Substitutions in an antibody Fv against a TfoX N-terminal domain protein

The target is a TfoX N-terminal domain-containing protein from a Chryseobacterium species.

Target sequence: MMYNETLVNRIREALINEKDVVEKKMFQGLSFMVDDKLCIGVRNDEILCRIDHEQAELELEKEYCRPMIHGQRIAKGYIFVSEDGYHRNKDFQYYIDLCLDYNKIVQKAKKK

Starting Fv, with heavy chain (HC) and light chain (LC) each numbered sequentially: VH: EVQLQESGAELMKPGASVKISCKATGYTSNAITIEWIKQRPGHSLEWIGEIKIKNSNTYYNEKVKGKVTFTADASSNTAYMQLSSLTSEDSAVYYCARGKGGFAYWGQGTTLTVSS VL: DIELTQSPATLSVTPGDSVSLSCRASQSIILELHWYQQKSHESPRLLIKYAIMLRSGIPSRFSGSGSGTDFTLSINSVETEDFGVYFCQQSQEKPWTFGGGTKLDIK

Here is the predicted structure of the unmutated complex.
């Protein structure tokens, strides 16, 4: 299994009041698209958070956070958070809020 | 602030067993993974393995098969490493550490001396 | 197991010199390479994560580069507090492994 189903259900509950949530299998796990933009995902027992780029740099100082590596580059604004960092509901909600706050301001890429 | 506090230095005879502790303080969660690292004098660092304190799930380096046992006490956020059948090759400093992708926090080290 | 080979084993320099320390992996570890400094009778200190990410509180004269199998730790204008042993460590696959170390000595 590419992702923890209990963790997926926990995210579903956290996003219950959001509109236009779509689940897609991505990044060897499950991603939650909010307003047609990647917001948060699950891979194994980690959550993938798409957040403000400067905030992501601060979060990566924490021992339970690691960057998303794409090719041979670090994907800015994406972090993986292990169970150590989201175990408590307060900490879990903190990361949900960071993701939702950024999701409101990020624009979907469109070809012109 | 998270700190890792290890138990004090040990002087042991060959054939004995020893248990080293690593207490995580300044953190309210027991969902943490403790890494154990050995350093013999004049040598590099050797990863021994890890234990998740919450559920005592372990992973051992194959090189320590039969030598090392990890246990944990979730209520006190403490990890333990037991070394058995001690020999002079077990004389080293033993560190506990934590971090994903690099160990950001290290205990102060426990010096184990095995001599007859 | 992934082997990490550090070179040189010892590097003697004068404060103010700029130096580069090499770490080579036996197979690709992408960016899963971390650098530590260890001074005599101290625990290792994490300097750089993921080959290039300088840890907060580490002086900006330290930098990391490389990917795949070849990695470099650079120290621009070495200061007296920089002398000690430097280790690389990989987190691509268990068991986690360390290089043999490079000792940075005063000339």
């Amino acid at each position: 299994m590419m992702y923890n189903e209990t963790l997926v259900n926990r995210i579903r509950e956290a996003l219950i009041n959001e509109k236009d949530v779509v689940e897609k299998k991505m990044f060897q796990g499950l991603s939650f698209m909010v307003d047609d933009k990647l917001c948060i995902g699950v891979r194994n027992d980690e959550i993938l958070c798409r957040i403000d780029h400067e905030q992501a740099e601060l979060e990566l100082e924490k021992e339970y956070c690691r960057p998303m590596i794409h090719g041979q580059r670090i994907a800015k604004g994406y972090i993986f958070v292990s169970e150590d960092g989201y175990h408590r509901n307060k900490d879990f909600q903190y990361y949900i809020d960071l993701c939702l706050d950024y999701n409101k301001i990020v624009q979907k890429a469109k070809k012109k | 602030e998270v700190q890792l506090q290890e138990s004090g230095a040990e002087l042991m005879k060959p054939g004995a067993s020893v248990k080293i502790s690593c207490k995580a303080t300044g953190y309210t969660s027991n969902a943490i993974t403790i890494e154990w690292i050995k350093q013999r004098p004049g040598h590099s660092l050797e990863w021994i393995g890890e234990i998740k304190i919450k559920n005592s799930n372990t992973y051992y380096n194959e090189k320590v098969k039969g030598k090392v046992t990890f246990t944990a006490d979730a209520s006190s956020n403490t990890a333990y490493m037991q070394l058995s059948s001690l020999t002079s090759e077990d004389s080293a400093v033993y560190y506990c550490a934590r971090g994903k992708g690099g160990f950001a926090y290290w205990g102060q080290g426990t010096t184990l001396t095995v001599s007859s | 197991d992934i082997e990490l080979t550090q070179s040189p084993a010892t590097l003697s320099v004068t404060p103010g010199d700029s130096v580069s320390l090499s770490c080579r992996a036996s197979q690709s570890i992408i960016l899963e390479l971390h650098w530590y400094q260890q001074k005599s009778h101290e625990s290792p200190r994490l300097l750089i994560k993921y080959a290039i990410m300088l840890r907060s509180g580490i002086p900006s004269r330290f930098s990391g580069s490389g990917s795949g199998t070849d990695f470099t730790l650079s120290i621009n204008s070495v200061e007296t507090e920089d002398f000690g042993v430097y280790f690389c460590q990989q987190s691509q696959e268990k068991p986690w492994t360390f290089g043999g170390g490079t000792k940075l000595d005063i000339k």

All structures and binding effects here are model predictions, not experimental findings.

The first candidate carries LC L31F/R55Y and is predicted to bind far less readily than the starting design, which remains the template. LC L31 in CDR-L1 rests against target I69, Q72 and R73, while LC R55 in CDR-L2 only grazes target E61. The candidate cannot be placed reliably on the target. A rigid ring may fit poorly where the leucine sat, but the two substitutions cannot be separated.

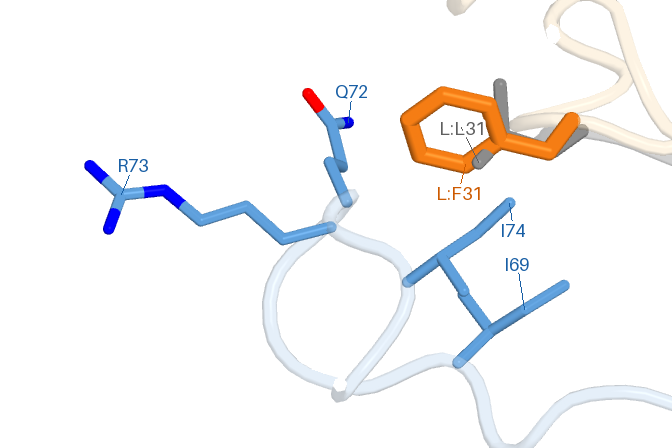
LC L31F near target I69, Q72, R73 and I74, with the old side chain gray, the new one orange and target residues blue. Here and below, any dashes link polar atoms that lie close in one sampled model; the text counts only contacts that most of the models share.

With HC Y27S/LC R55N, predicted binding comes out weaker than for the template. HC Y27 in CDR-H1 lightly touches target Y64 and D84, and neither new residue holds a steady contact. Elsewhere, HC K100 gains packing on target R66, but the salt bridges from HC K54 to target E83 and HC R98 to target D84 disappear. These indirect losses may explain the decline.

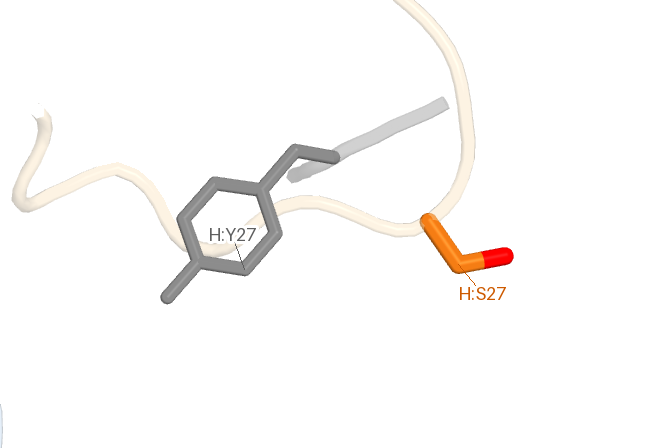
HC Y27S, with the old binder laid onto the new pose and no target residue close enough to draw.

According to the model, HC Y27E/LC Y50F likely enhances binding, and this candidate becomes the template. HC E27 makes no lasting target contact. LC F50 in CDR-L2 covers target R66, P67 and I69 just as the tyrosine did, so this largely nonpolar patch appears not to need the hydroxyl. HC T28 gains a backbone hydrogen bond to target R88, and HC K100 now packs against target S82. Neither substitution can be credited alone.

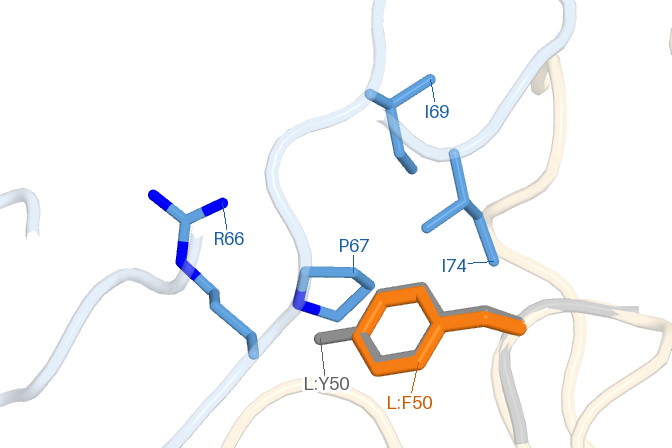
LC Y50F beside target R66, P67, I69 and I74.

Given LC L31R/E32R, the binder is expected to engage the target far less readily, and the template stays. Both original CDR-L1 residues lie against target I69, with LC L31 also reaching Q72 and R73. No dependable pose emerges for the candidate. Adding arginines and removing an acid near target R66 and R73 plausibly creates repulsion, besides putting charge against a hydrophobic side chain.

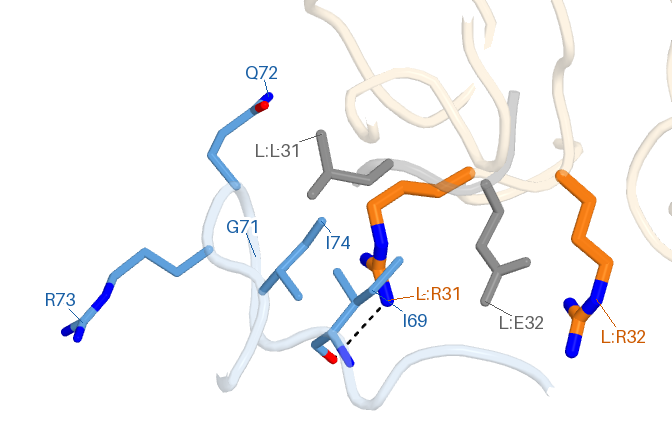
LC L31R/E32R near target I69, G71, Q72, R73 and I74.

With HC K100R/LC F50Y, computed binding falls below that of the template. HC K100 in CDR-H3 shares a backbone-to-backbone hydrogen bond with target E63 and packs against Y64 and S82. The arginine still bonds to the E63 backbone, but loses that packing and brings its positive charge close to target R66. The restored LC Y50 contacts target P67 and I74, leaving R66 and I69. The pose shifts, and although HC K52 gains a salt bridge to target D84, HC A31 and I32 come away from the target's E83, D84 and H87. Repulsion from R66 may contribute.

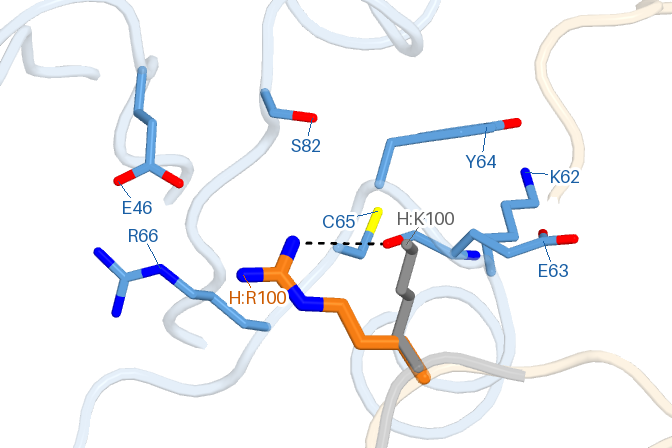
HC K100R near target E63, Y64, C65, R66 and S82, with the old binder laid onto the new pose.

The model suggests that HC I32R/LC I30D diminishes binding, so it is set aside. HC I32 in CDR-H1 packs against target D84, whereas the arginine makes a backbone hydrogen bond to it without forming a salt bridge. LC I30 in CDR-L1 skims target I69, G71 and Q72, and the aspartate has no stable contact. Both substitutions seem to give up nonpolar contact for a charge that finds no partner.

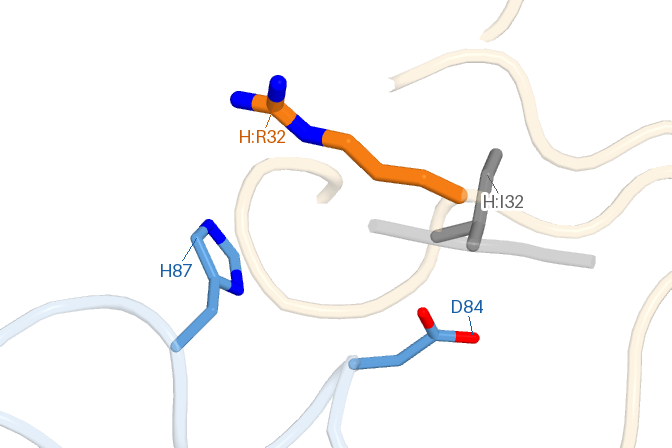
HC I32R beside target D84 and H87.

Carrying HC A104V, the binder is predicted to bind more readily, and this becomes the template. The alanine in CDR-H3 hardly reaches target E63, while valine packs against it. The larger side chain probably fills spare room beside the glutamate, and the gain comes despite loss of the backbone hydrogen bond from HC T28 to target R88.

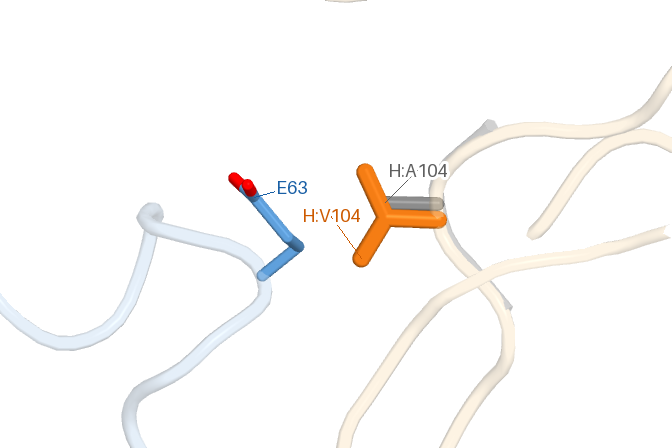
HC A104V beside target E63.

With LC L54A, modelled binding is about equal to that of the template, which is retained. Leucine and alanine at this CDR-L2 position both make only glancing contact with target E61, so the side chain appears to contribute little.

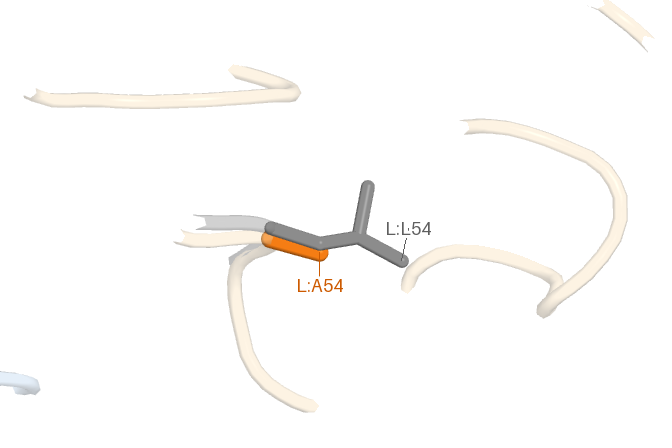
LC L54A, with no target residue close enough to draw.

By the model's account, HC V104H likely leaves binding about unchanged, and valine stays. Histidine packs against target E63 as valine does. The position seems to reward enough bulk to reach E63, with no evident benefit from a polar ring.

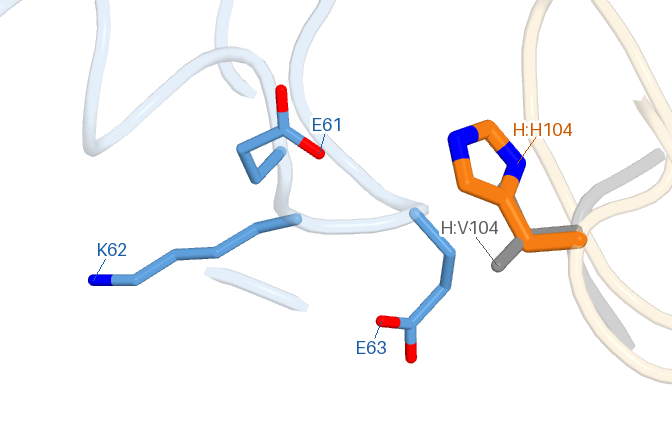
HC V104H near target E61, K62 and E63.

Bearing LC F50I/I52T, the binder is expected to bind less readily than the template. LC I50 keeps target P67 and I69 and reaches I74, but loses R66. Nearby in CDR-L2, LC I52 packs against target I74, which the smaller, more polar threonine only brushes. New hydrogen bonds, including those from LC K49 and R55 to the backbone of target C65 and E61 respectively, apparently do not make up for the altered packing.

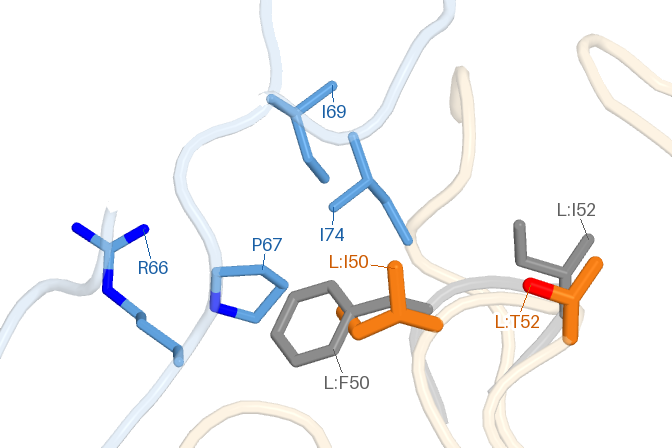
LC F50I/I52T beside target R66, P67, I69 and I74.

With LC L31Y/F50I, predicted binding is weaker than for the template. LC L31 packs against target I69 and R73; the tyrosine keeps I69, leaves R73, and both touches G71 and bonds to its backbone. LC I50 retains the phenylalanine's partners this time. The heavy chain contacts rearrange, with HC T33 and K52 engaging target D84 while HC A31 and K54 lose target E83. The larger residue at LC 31 may disturb the overall fit, though its effect is not isolated.

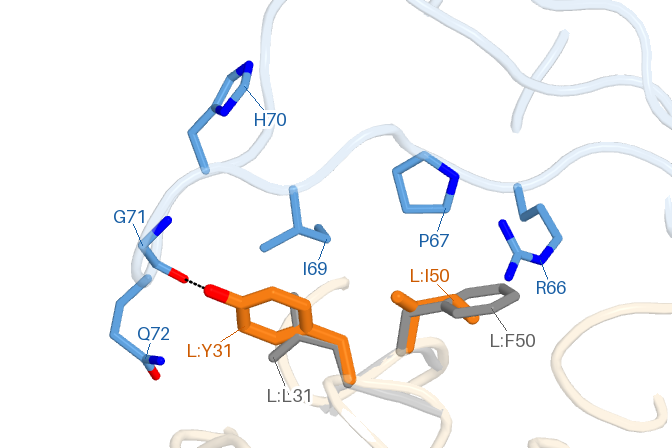
LC L31Y/F50I near target R66, P67, I69, G71 and Q72, with the old binder laid onto the new pose.

The model indicates that LC F50I/S56H likely reduces binding, and the template is unchanged. LC H56 in CDR-L2 preserves the serine's packing and backbone hydrogen bond with target E61, and LC R55 gains a salt bridge to that residue. LC I50 again trades target R66 for I74. Every candidate with this isoleucine has fared worse, which suggests a flat ring suits the patch better, although F50I always came with another substitution.

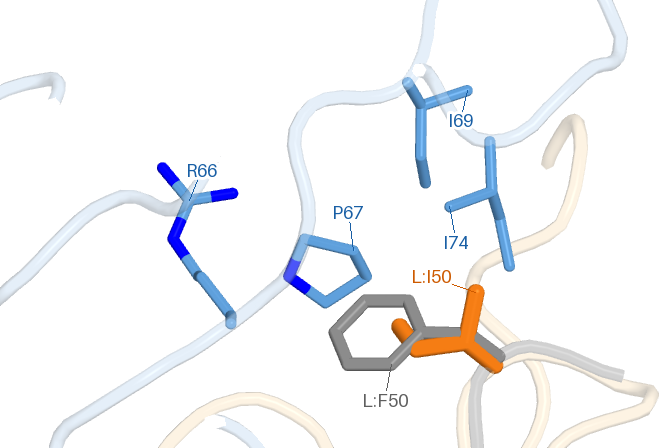
LC F50I beside target R66, P67, I69 and I74.

With LC K49E in place, the binder is predicted to bind about as before, so the template keeps lysine. This framework lysine donates a hydrogen bond to the backbone of target L60, whereas glutamate cannot supply that bond and only grazes the residue. New contacts from LC R55 to target E61 and HC T33 to target D84 may offset the loss.

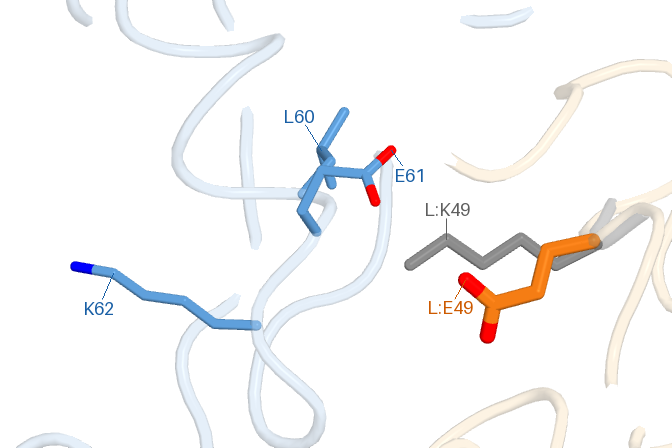
LC K49E near target L60, E61 and K62.

With HC S29T/K100V, computed binding comes out stronger, and the candidate becomes the template. HC S29 in CDR-H1 packs against target H87; threonine extends this to R88 and hydrogen bonds to D84 through both backbone and side chain. HC T28 also gains a bond to target D84. HC V100 keeps the backbone pairing with target E63 and the packing on Y64, and exchanges S82 for C65 and R66. Removing a positive charge near R66 may help, consistent with the arginine result, but the credit cannot be divided. The gain survives the loss of HC I32 packing on target D84 and of the HC R98 salt bridge to target E63.

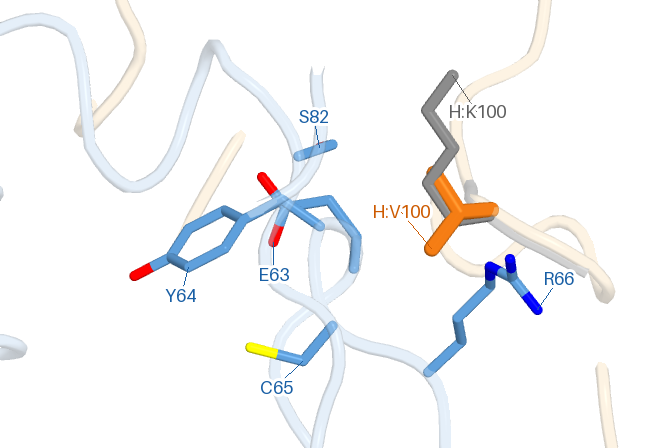
HC K100V beside target E63, Y64, C65, R66 and S82.

According to the model, HC G99Y likely diminishes binding severely, and it is not kept. The CDR-H3 glycine makes slight contact with target E63, and with tyrosine no reliable pose is found. The ring may lack room, or the loop may need glycine's backbone freedom to present neighboring HC V100.

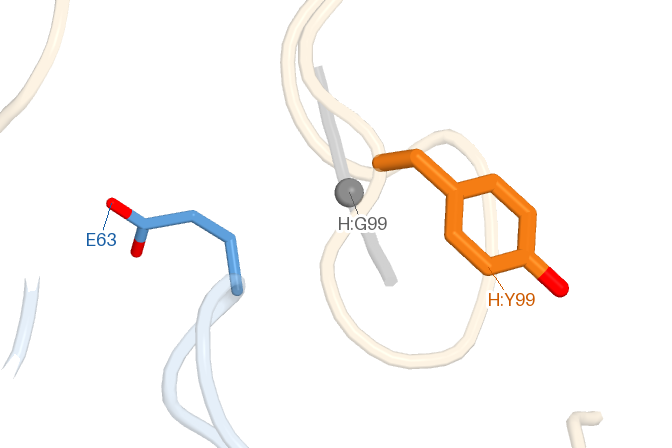
HC G99Y near target E63, with the variant laid onto the earlier design's pose.

The best design overall carries HC Y27E/S29T/K100V/A104V and LC Y50F. It is predicted to bind far better than the starting Fv, with a confidently modelled interface.

Final sequence: VH: EVQLQESGAELMKPGASVKISCKATGETTNAITIEWIKQRPGHSLEWIGEIKIKNSNTYYNEKVKGKVTFTADASSNTAYMQLSSLTSEDSAVYYCARGVGGFVYWGQGTTLTVSS VL: DIELTQSPATLSVTPGDSVSLSCRASQSIILELHWYQQKSHESPRLLIKFAIMLRSGIPSRFSGSGSGTDFTLSINSVETEDFGVYFCQQSQEKPWTFGGGTKLDIK

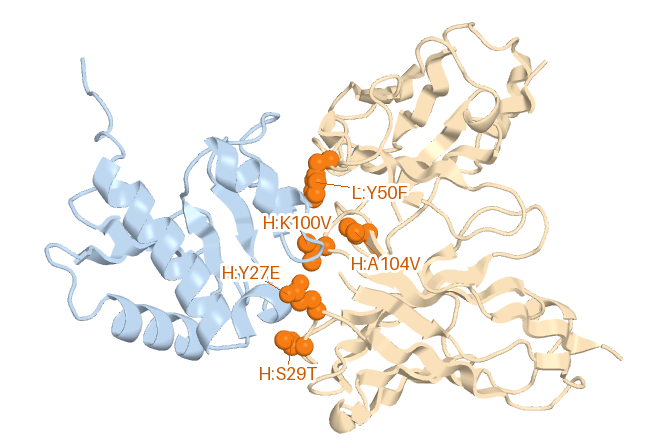
The whole final complex, with the target pale blue, the binder pale orange and side chains that differ from the start as orange spheres.

The predictions favor a binder that surrounds target E63, pairing backbones with it at HC 100 and packing against it with HC R98, Y105 and a residue larger than alanine at HC 104. An uncharged valine suits HC 100, next to target R66, with glycine retained at HC 99. At the target helix bearing E83, D84 and H87, the preferred design uses threonines at HC 28 and 29 to hydrogen bond to D84, and lysines at HC 52 and 54 to pair with E83.

On the light chain, the predictions favor nonpolar cover for target P67, I69 and I74 from LC L31, F50, I52 and M53, with LC E32 forming a salt bridge to target R66. LC 49 and 54 tolerate the substitutions tried. Bulk at HC 99 is best avoided. On the evidence of paired substitutions only, so are added positive charge near target R66 and R73, aromatic residues at LC 31, and isoleucine at LC 50.